# Designing a minibinder against YukD

The site on the bacterial protein YukD posed a mixed chemical problem. A strand offered backbone groups for hydrogen bonding, flanked by acidic and hydrophobic side chains. Beside it, a helix presented small alanines among larger, more polar residues. A binder covering both had to fit the nonpolar surface while leaving polar groups a partner or access to water.

Target sequence: MEDSEKVIVNFVNENNGKRHELEIPLNITAKALVTALNKAYNLQIDEANENECYMACEQPIAFLKGNRVLEDFGVRNGSTIIFGRK

Starting minibinder, 64 residues: NPPIILKASDPIQLPNGDAIYTFIAVIKDNYGRARILPERVPAKSEKEADRLAKERIKRVIENQ

This is the structural model for those sequences.
Amino acid sequence: MEDSEKVIVNFVNENNGKRHELEIPLNITAKALVTALNKAYNLQIDEANENECYMACEQPIAFLKGNRVLEDFGVRNGSTIIFGRK
Amino acid sequence: NPPIILKASDPIQLPNGDAIYTFIAVIKDNYGRARILPERVPAKSEKEADRLAKERIKRVIENQ
């Protein structure tokens, strides 16, 4: 299904106030997304620390971590992915 | 801007001795937007998969 493969989301870094538009595939794991963003935006996340290797999400409300794919969390067009939320 | 390429998961073993290697490419533009692309590469080794993934990602970028 073409639309289920890629979606447009917002990425918000609450530590620096910057927002980025992302085109992301739904068939990657939450951990893959977190590590990709960590390197792309120099977030300095310790990827070996499971308590740090996550991001928050809105629409839906979720914590994106681990080996489940983004589709299983319900990530969709217009979702917001957030770094720096406690 | 060169793409950032990451290994995404453990390879999936195939009956013929190959494995499927998954890479994630991040392509940033000059406007702060990014595309994240998976590349799933069947190969005989991780070294071969890495070379093929880089070539495939380069062609995706060239076709934009």
């Amino acid at each position: 299904m073409e639309d289920s493969e890629k979606v447009i989301v917002n990425f918000v870094n609450e530590n620096n106030g910057k927002r980025h538009e992302l085109e992301i595939p739904l068939n990657i794991t939450a951990k893959a997304l977190v590590t990709a963003l960590n390197k792309a935006y120099n977030l300095q996340i310790d990827e070996a620390n499971e308590n740090e290797c996550y991001m928050a999400c809105e629409q839906p409300i979720a914590f994106l971590k681990g080996n489940r794919v983004l589709e299983d969390f319900g990530v969709r067009n217009g979702s917001t992915i957030i770094f720096g939320r406690k | 801007n060169p793409p950032i390429i990451l290994k995404a998961s453990d390879p999936i073993q195939l009956p013929n001795g190959d494995a499927i290697y998954t890479f994630i490419a991040v392509i940033k533009d000059n406007y702060g937007r990014a595309r994240i692309l998976p590349e799933r590469v069947p190969a005989k080794s991780e070294k071969e998969a890495d070379r093929l993934a880089k070539e495939r990602i380069k062609r995706v970028i060239e076709n934009q």

In the starting model, the binder's fourth strand paired with the target strand at Glu21 and Glu23, while its first and third strands lay against the target helix around Ala36, Lys39 and Ala40. All structures, and all judgments of stronger, weaker or unchanged binding, were computed rather than measured. Each mutant was compared with its parent, the best design up to that point.

## The paired strand

For the swap of binder isoleucine 36 to proline, the predicted verdict was strongly unfavorable. Isoleucine had hydrogen-bonded through its backbone to target Glu23 and rested against target Ile24 and Pro25. The mutant could not be placed reliably on the target. Proline lacks an amide hydrogen and fits poorly in strands, so it probably disrupted the pairing.

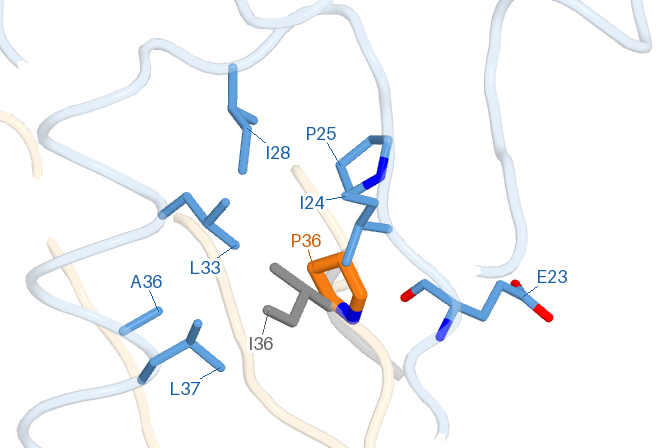
Binder isoleucine 36 (gray) to proline (orange), overlaid on the parent's pose, with target residues in blue, including Glu23, Ile24 and Pro25. Only one of the repeated predictions is pictured each time, with dashes for its possible hydrogen bonds; the text counts only contacts that most of the models share.

Computationally, the binder carrying isoleucine 36 to asparagine bound far less favorably than the parent. Again, no dependable binding arrangement emerged. Asparagine retains the backbone amide hydrogen, which suggested that the side chain mattered too: a polar amide would be a poor substitute for hydrocarbon against target Ile24 and Pro25.

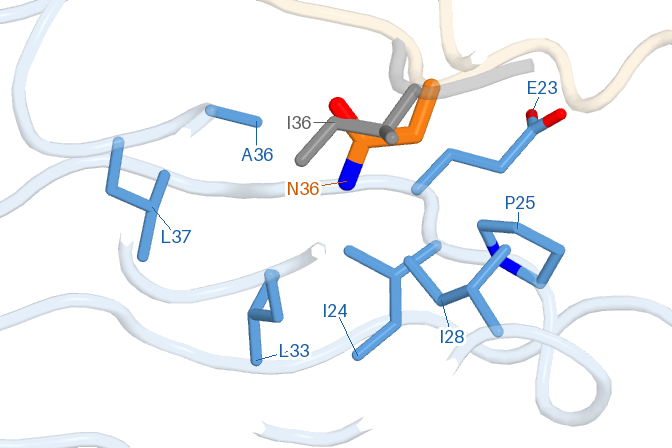
Binder isoleucine 36 to asparagine, overlaid on the parent's pose near target Glu23, Ile24 and Pro25.

## Around the target helix

The bottom line on binder alanine 8 to tyrosine was essentially unchanged predicted binding. This loop alanine had only grazed target Ala32. Tyrosine lay against target Thr29 and Ala32 and hydrogen-bonded to the Thr29 backbone, but the added contacts brought no clear advantage, and the parent was kept.

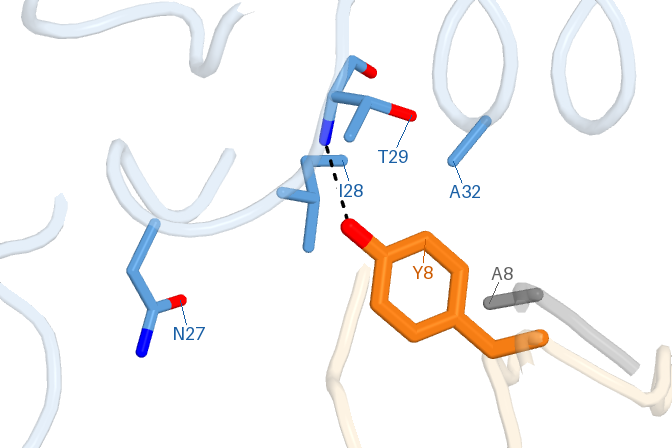
Binder alanine 8 to tyrosine, with target Asn27, Ile28, Thr29 and Ala32.

After the swap of lysine 28 to proline, the binder was predicted to bind more loosely. From the third strand, lysine had touched target Ala40 and hydrogen-bonded to its backbone, whereas proline made no lasting contact. Both the lost reach and strain in the strand could have contributed.

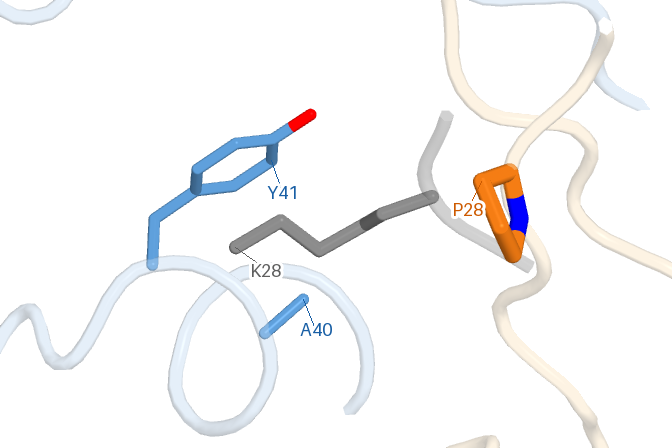
Binder lysine 28 to proline, with target Ala40 and Tyr41.

## The fourth strand and the loop at position 8

Changing alanine 34 to glutamate gave a binder expected to be on par with the parent. The fourth strand kept its backbone bonds to target Glu21 and Glu23, while glutamate reached target Leu22 and Tyr41 and hydrogen-bonded to the latter. Binder Arg33 and Ile36 also gained packing, but binder Lys28 lost its hydrogen bond to target Ala40. The cost of drawing a carboxylate out of water may have offset the gains.

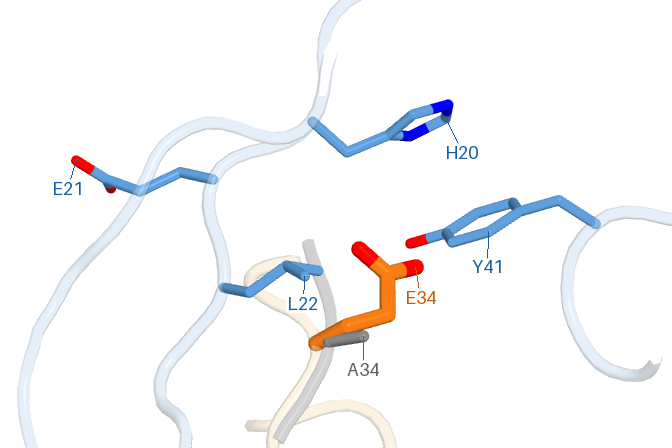
Binder alanine 34 to glutamate, with target His20, Glu21, Leu22 and Tyr41.

Leucine 37 to glutamate, applied to the same strand, yielded a binder modelled as equivalent to the parent. A glancing contact with target Lys6 became a salt bridge. Meanwhile, binder Arg35 lost both its repulsive approach to that lysine and its salt bridge to target Glu23, so the electrostatic changes may have cancelled.

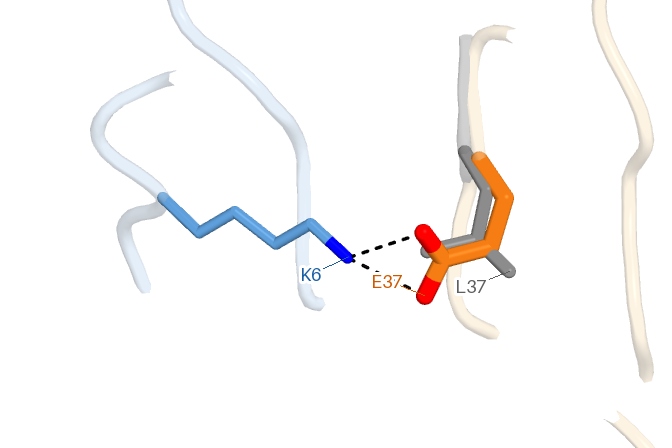
Binder leucine 37 to glutamate, with target Lys6.

For binder alanine 8 to lysine, the computed verdict was neutral. The faint contact with target Ala32 disappeared, and lysine found no stable partner. Binder Arg33 gained contact with target Ile8, while binder Lys28 and Arg40 lost their hydrogen bonds to the target backbone at Ala40 and Asn27, respectively, apparently at little cost.

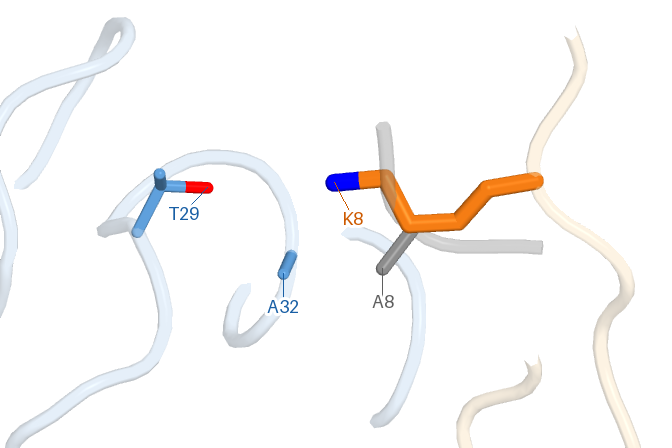
Binder alanine 8 to lysine, with target Thr29 and Ala32.

In the calculations, the binder carrying alanine 34 to histidine bound comparably to the parent. Histidine leaned on target Tyr41 and hydrogen-bonded to it. Backbone pairing persisted with target Glu23 but not Glu21, and binder Lys28 again lost its hydrogen bond. As with glutamate, reaching the tyrosine brought no net benefit, so alanine stayed.

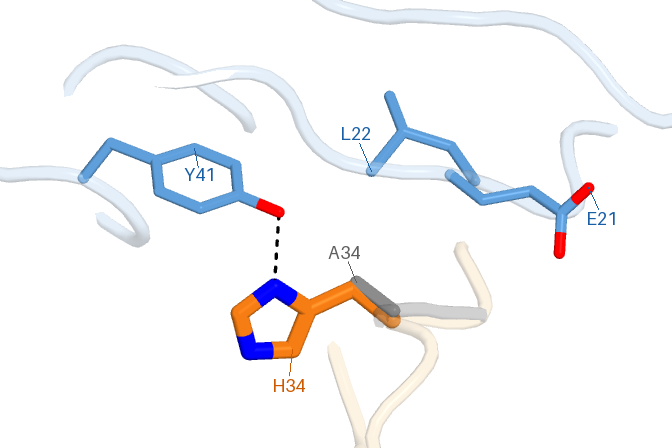
Binder alanine 34 to histidine, with target Glu21, Leu22 and Tyr41.

The upshot of binder arginine 35 to asparagine was poorer predicted binding. Arginine had lain along target Glu23 and formed a salt bridge with it, whereas the shorter, neutral asparagine scarcely reached it. New contacts from binder Arg33 did not compensate. Because the mutant at position 37 had tolerated losing that salt bridge, the lost packing may have mattered here as well as the charge.

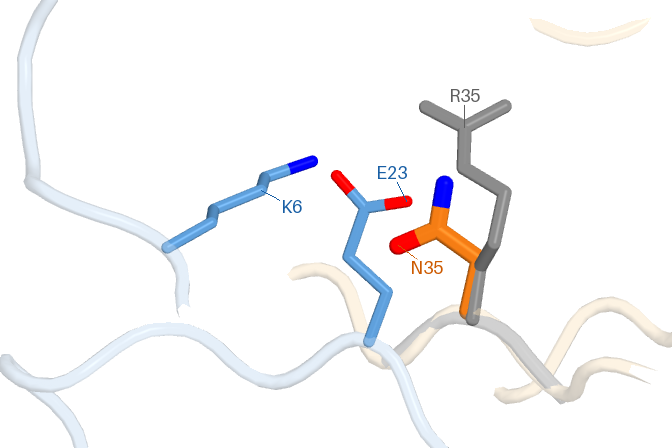
Binder arginine 35 to asparagine, with target Lys6 and Glu23.

After the swap of isoleucine 36 to lysine, the binder was expected to hold the target more loosely. It docked differently, with position 36 leaving target Glu23, Ile24 and Pro25 to touch target Lys39 and Ala40 and hydrogen-bond to the Ala40 backbone. The original hydrophobic site probably could not accommodate a charge.

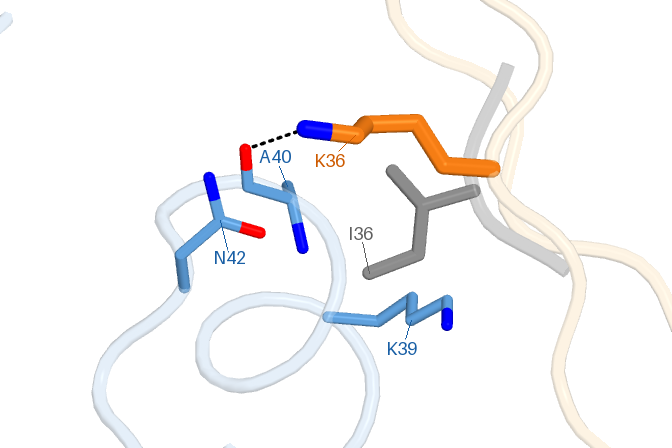
Binder isoleucine 36 to lysine, with the parent overlaid on the mutant's pose near target Lys39, Ala40 and Asn42.

Changing alanine 8 to isoleucine left the binder level with the parent in the predictions. Despite its greater bulk, isoleucine still only brushed target Ala32, although binder Leu6 picked up a contact with target Thr35. The starting design remained the parent.

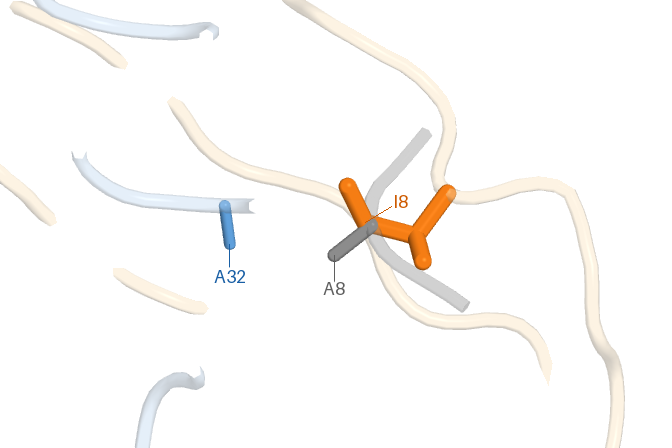
Binder alanine 8 to isoleucine, with target Ala32.

## The first strand and its adjoining loop

Leucine 6 to phenylalanine, applied to the binder's first strand, yielded much tighter predicted binding, and this mutant became the parent. Leucine had contacted target Ala36 and Lys39. Phenylalanine covered these and Thr35, while binder Val26 lost contact with target Ala40. A better nonpolar fit over the helix's methyl groups and lysine's hydrocarbon stem was plausible. The Thr35 contact alone seemed insufficient, since leucine had made it in the preceding mutant without benefit.

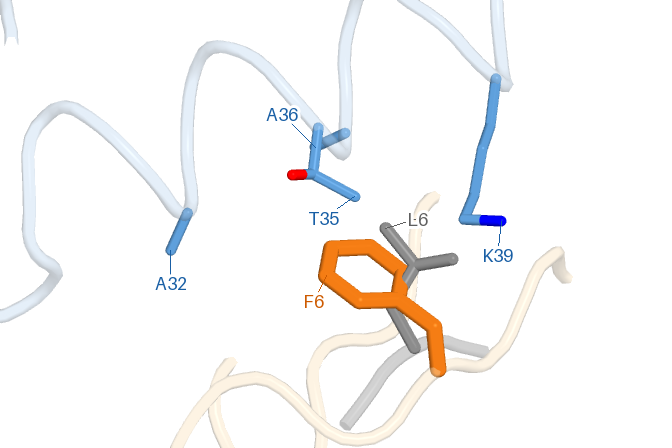
Binder leucine 6 to phenylalanine, with target Ala32, Thr35, Ala36 and Lys39.

For binder phenylalanine 6 to valine, the predicted verdict was neutral, and phenylalanine was retained. Valine likewise touched target Thr35, Ala36 and Lys39. The backbone of binder Ile5 gained a hydrogen bond to target Lys39, and binder Ala8 and Ile24 settled against target Ala32, while binder Gly32 lost its bonds to target His20 and Tyr41. An aromatic ring thus appeared unnecessary, perhaps because the interface could adjust around a smaller hydrophobic residue well suited to strands.

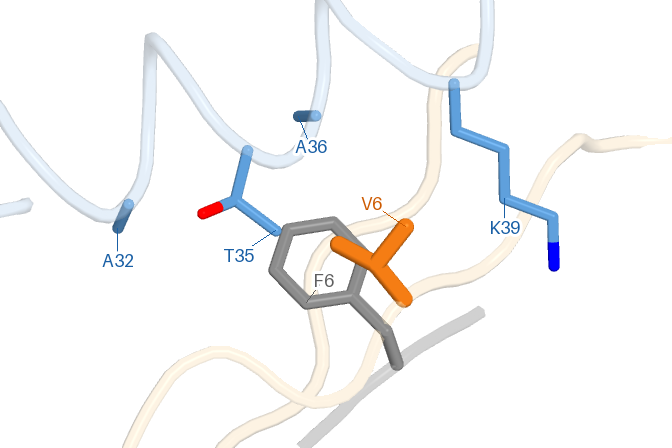
Binder phenylalanine 6 to valine, with target Ala32, Thr35, Ala36 and Lys39.

Computationally, the binder carrying alanine 8 to tyrosine bound less favorably than its Phe6 parent. Where alanine had skimmed target Ala32, tyrosine pressed against it and target Thr29, hydrogen-bonding to the threonine. Other gains included a salt bridge from binder Arg33 to target Glu21, but binder Lys28 lost its hold on target Ala40 and Tyr41 altogether. That loss may explain why a previously neutral swap now carried a cost.

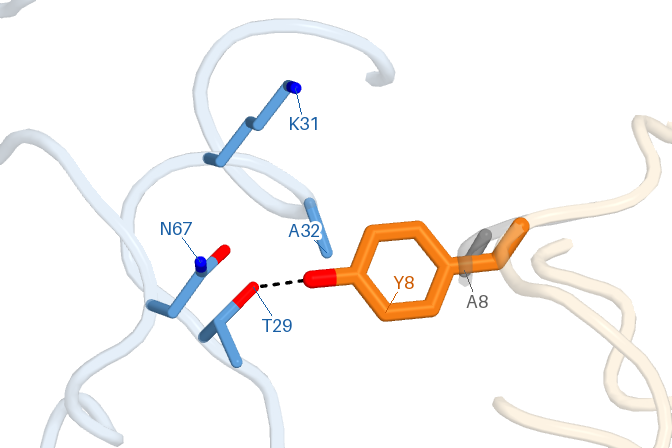
Binder alanine 8 to tyrosine, with target Thr29, Lys31, Ala32 and Asn67.

The bottom line on binder alanine 8 to serine was no appreciable change in predicted binding. Serine, like alanine, made only marginal contact with target Ala32, and its hydroxyl gained no partner on the target. Alanine was kept.

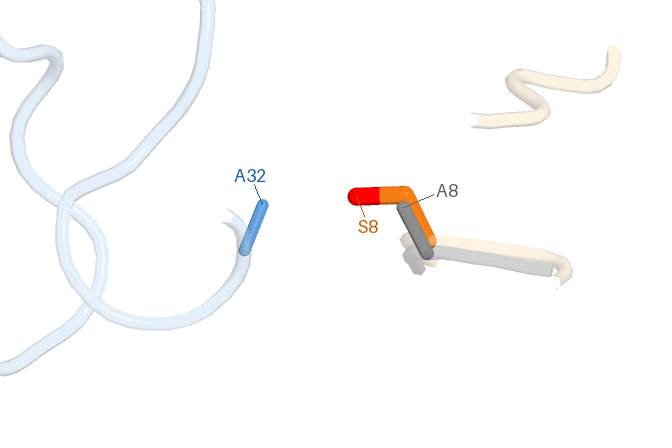
Binder alanine 8 to serine, with target Ala32.

After the swap of serine 9 to glycine, the binder was predicted to bind more tightly, and this mutant became the parent, carrying Gly9 alongside Phe6. Neither serine nor glycine made persistent contact with the target, so contacts did not explain the gain. Glycine's wider range of backbone angles may have eased the loop's conformation.

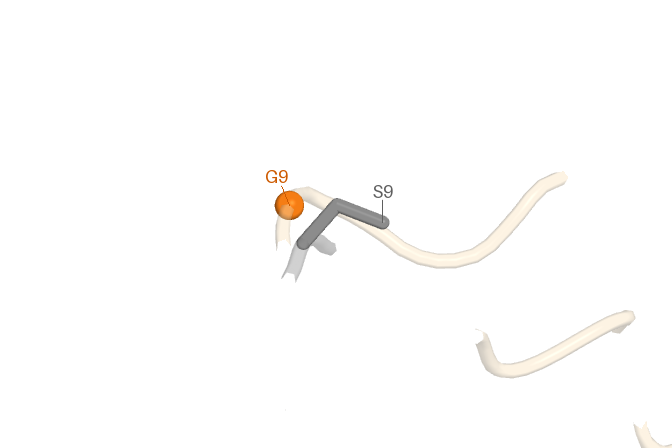
Binder serine 9 to glycine, with no target residue near enough to be drawn.

## The fourth and third strands

Changing isoleucine 36 to lysine in this parent gave a far poorer predicted binder. Isoleucine had still paired with target Glu23 and nestled against target Ile24 and Pro25, but the mutant had no trustworthy docked structure. The swaps at positions 6 and 9 evidently did not make a charge acceptable here.

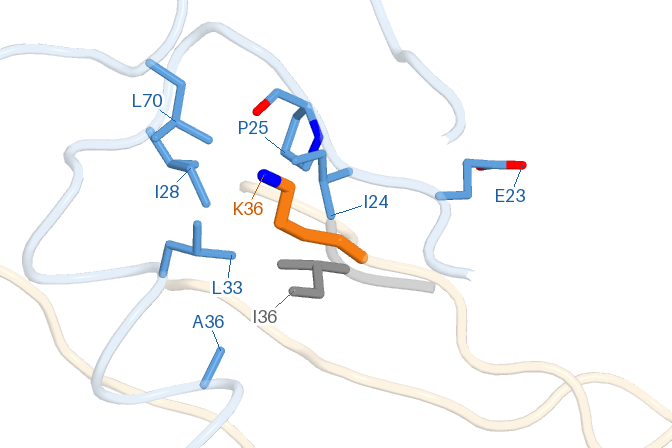
Binder isoleucine 36 to lysine, overlaid on the parent's pose near target Glu23, Ile24 and Pro25.

Proline 38 to glutamine, applied to the fourth strand, yielded a binder computed to be equivalent to the parent. Glutamine kept proline's contact with target Ile28, gave up target Pro25 and formed hydrogen bonds with target Asn27, including its backbone. Binder Ile24 also reached target Ala32. Exchanging nonpolar contact for polar bonds appeared to be an even trade, and proline stayed.

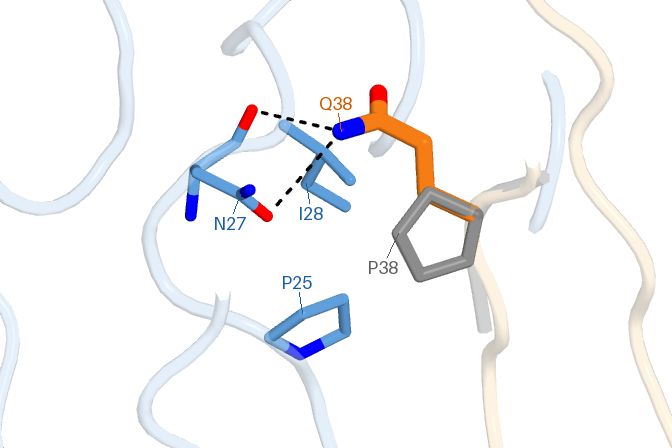
Binder proline 38 to glutamine, with target Pro25, Asn27 and Ile28.

For binder lysine 28 to arginine, the modelled verdict was neutral, and lysine was retained. Arginine remained against target Ala40 but lost the hydrogen bond to its backbone and the contact with target Tyr41. Together with the proline mutant at this position, this suggested that reaching Ala40 mattered more than hydrogen-bonding to it.

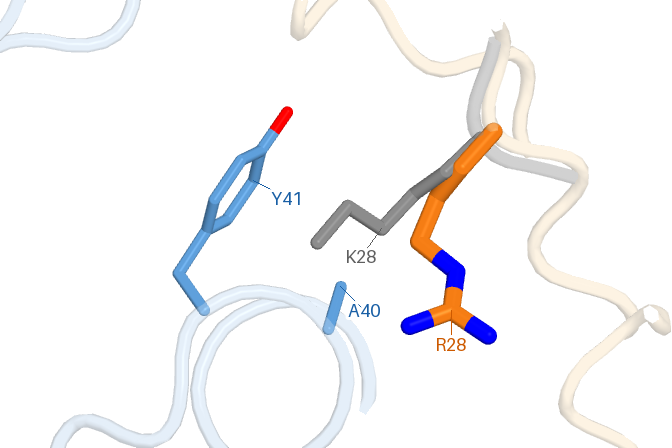
Binder lysine 28 to arginine, with target Ala40 and Tyr41.

## The interface as a whole

The best design combined leucine 6 to phenylalanine with serine 9 to glycine. It was predicted to bind far better than the starting design, and its interface was modelled with confidence.

Final sequence: NPPIIFKAGDPIQLPNGDAIYTFIAVIKDNYGRARILPERVPAKSEKEADRLAKERIKRVIENQ

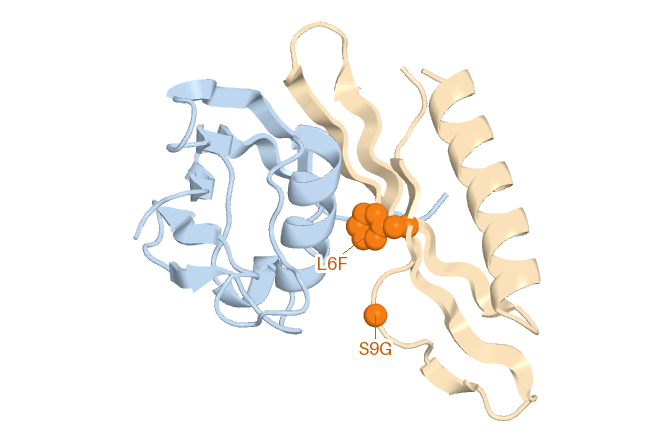
The final complex, with YukD in pale blue, the binder in pale orange and the changed positions, 6 and 9, as orange spheres.

The predictions favored a binder that paired its fourth strand with target Glu21 and Glu23 through the backbone at positions 34 and 36. Position 36 was the most sensitive of those tested, with hydrophobic isoleucine against target Ile24 and Pro25 preferred to proline, asparagine or lysine. At binder position 35, arginine's long reach to target Glu23 was preferred to a short amide.

Against the target helix, the predictions favored phenylalanine or valine at binder position 6, covering target Thr35, Ala36 and Lys39, and a long lysine or arginine at binder position 28, reaching target Ala40. In the binder's loop, they favored glycine at position 9, while a small residue sufficed at position 8. New polar contacts from binder positions 34, 37 and 38 were tolerated without gain. The models argued against proline at binder positions 28 and 36, polar or charged side chains at 36, and tyrosine at 8 alongside Phe6.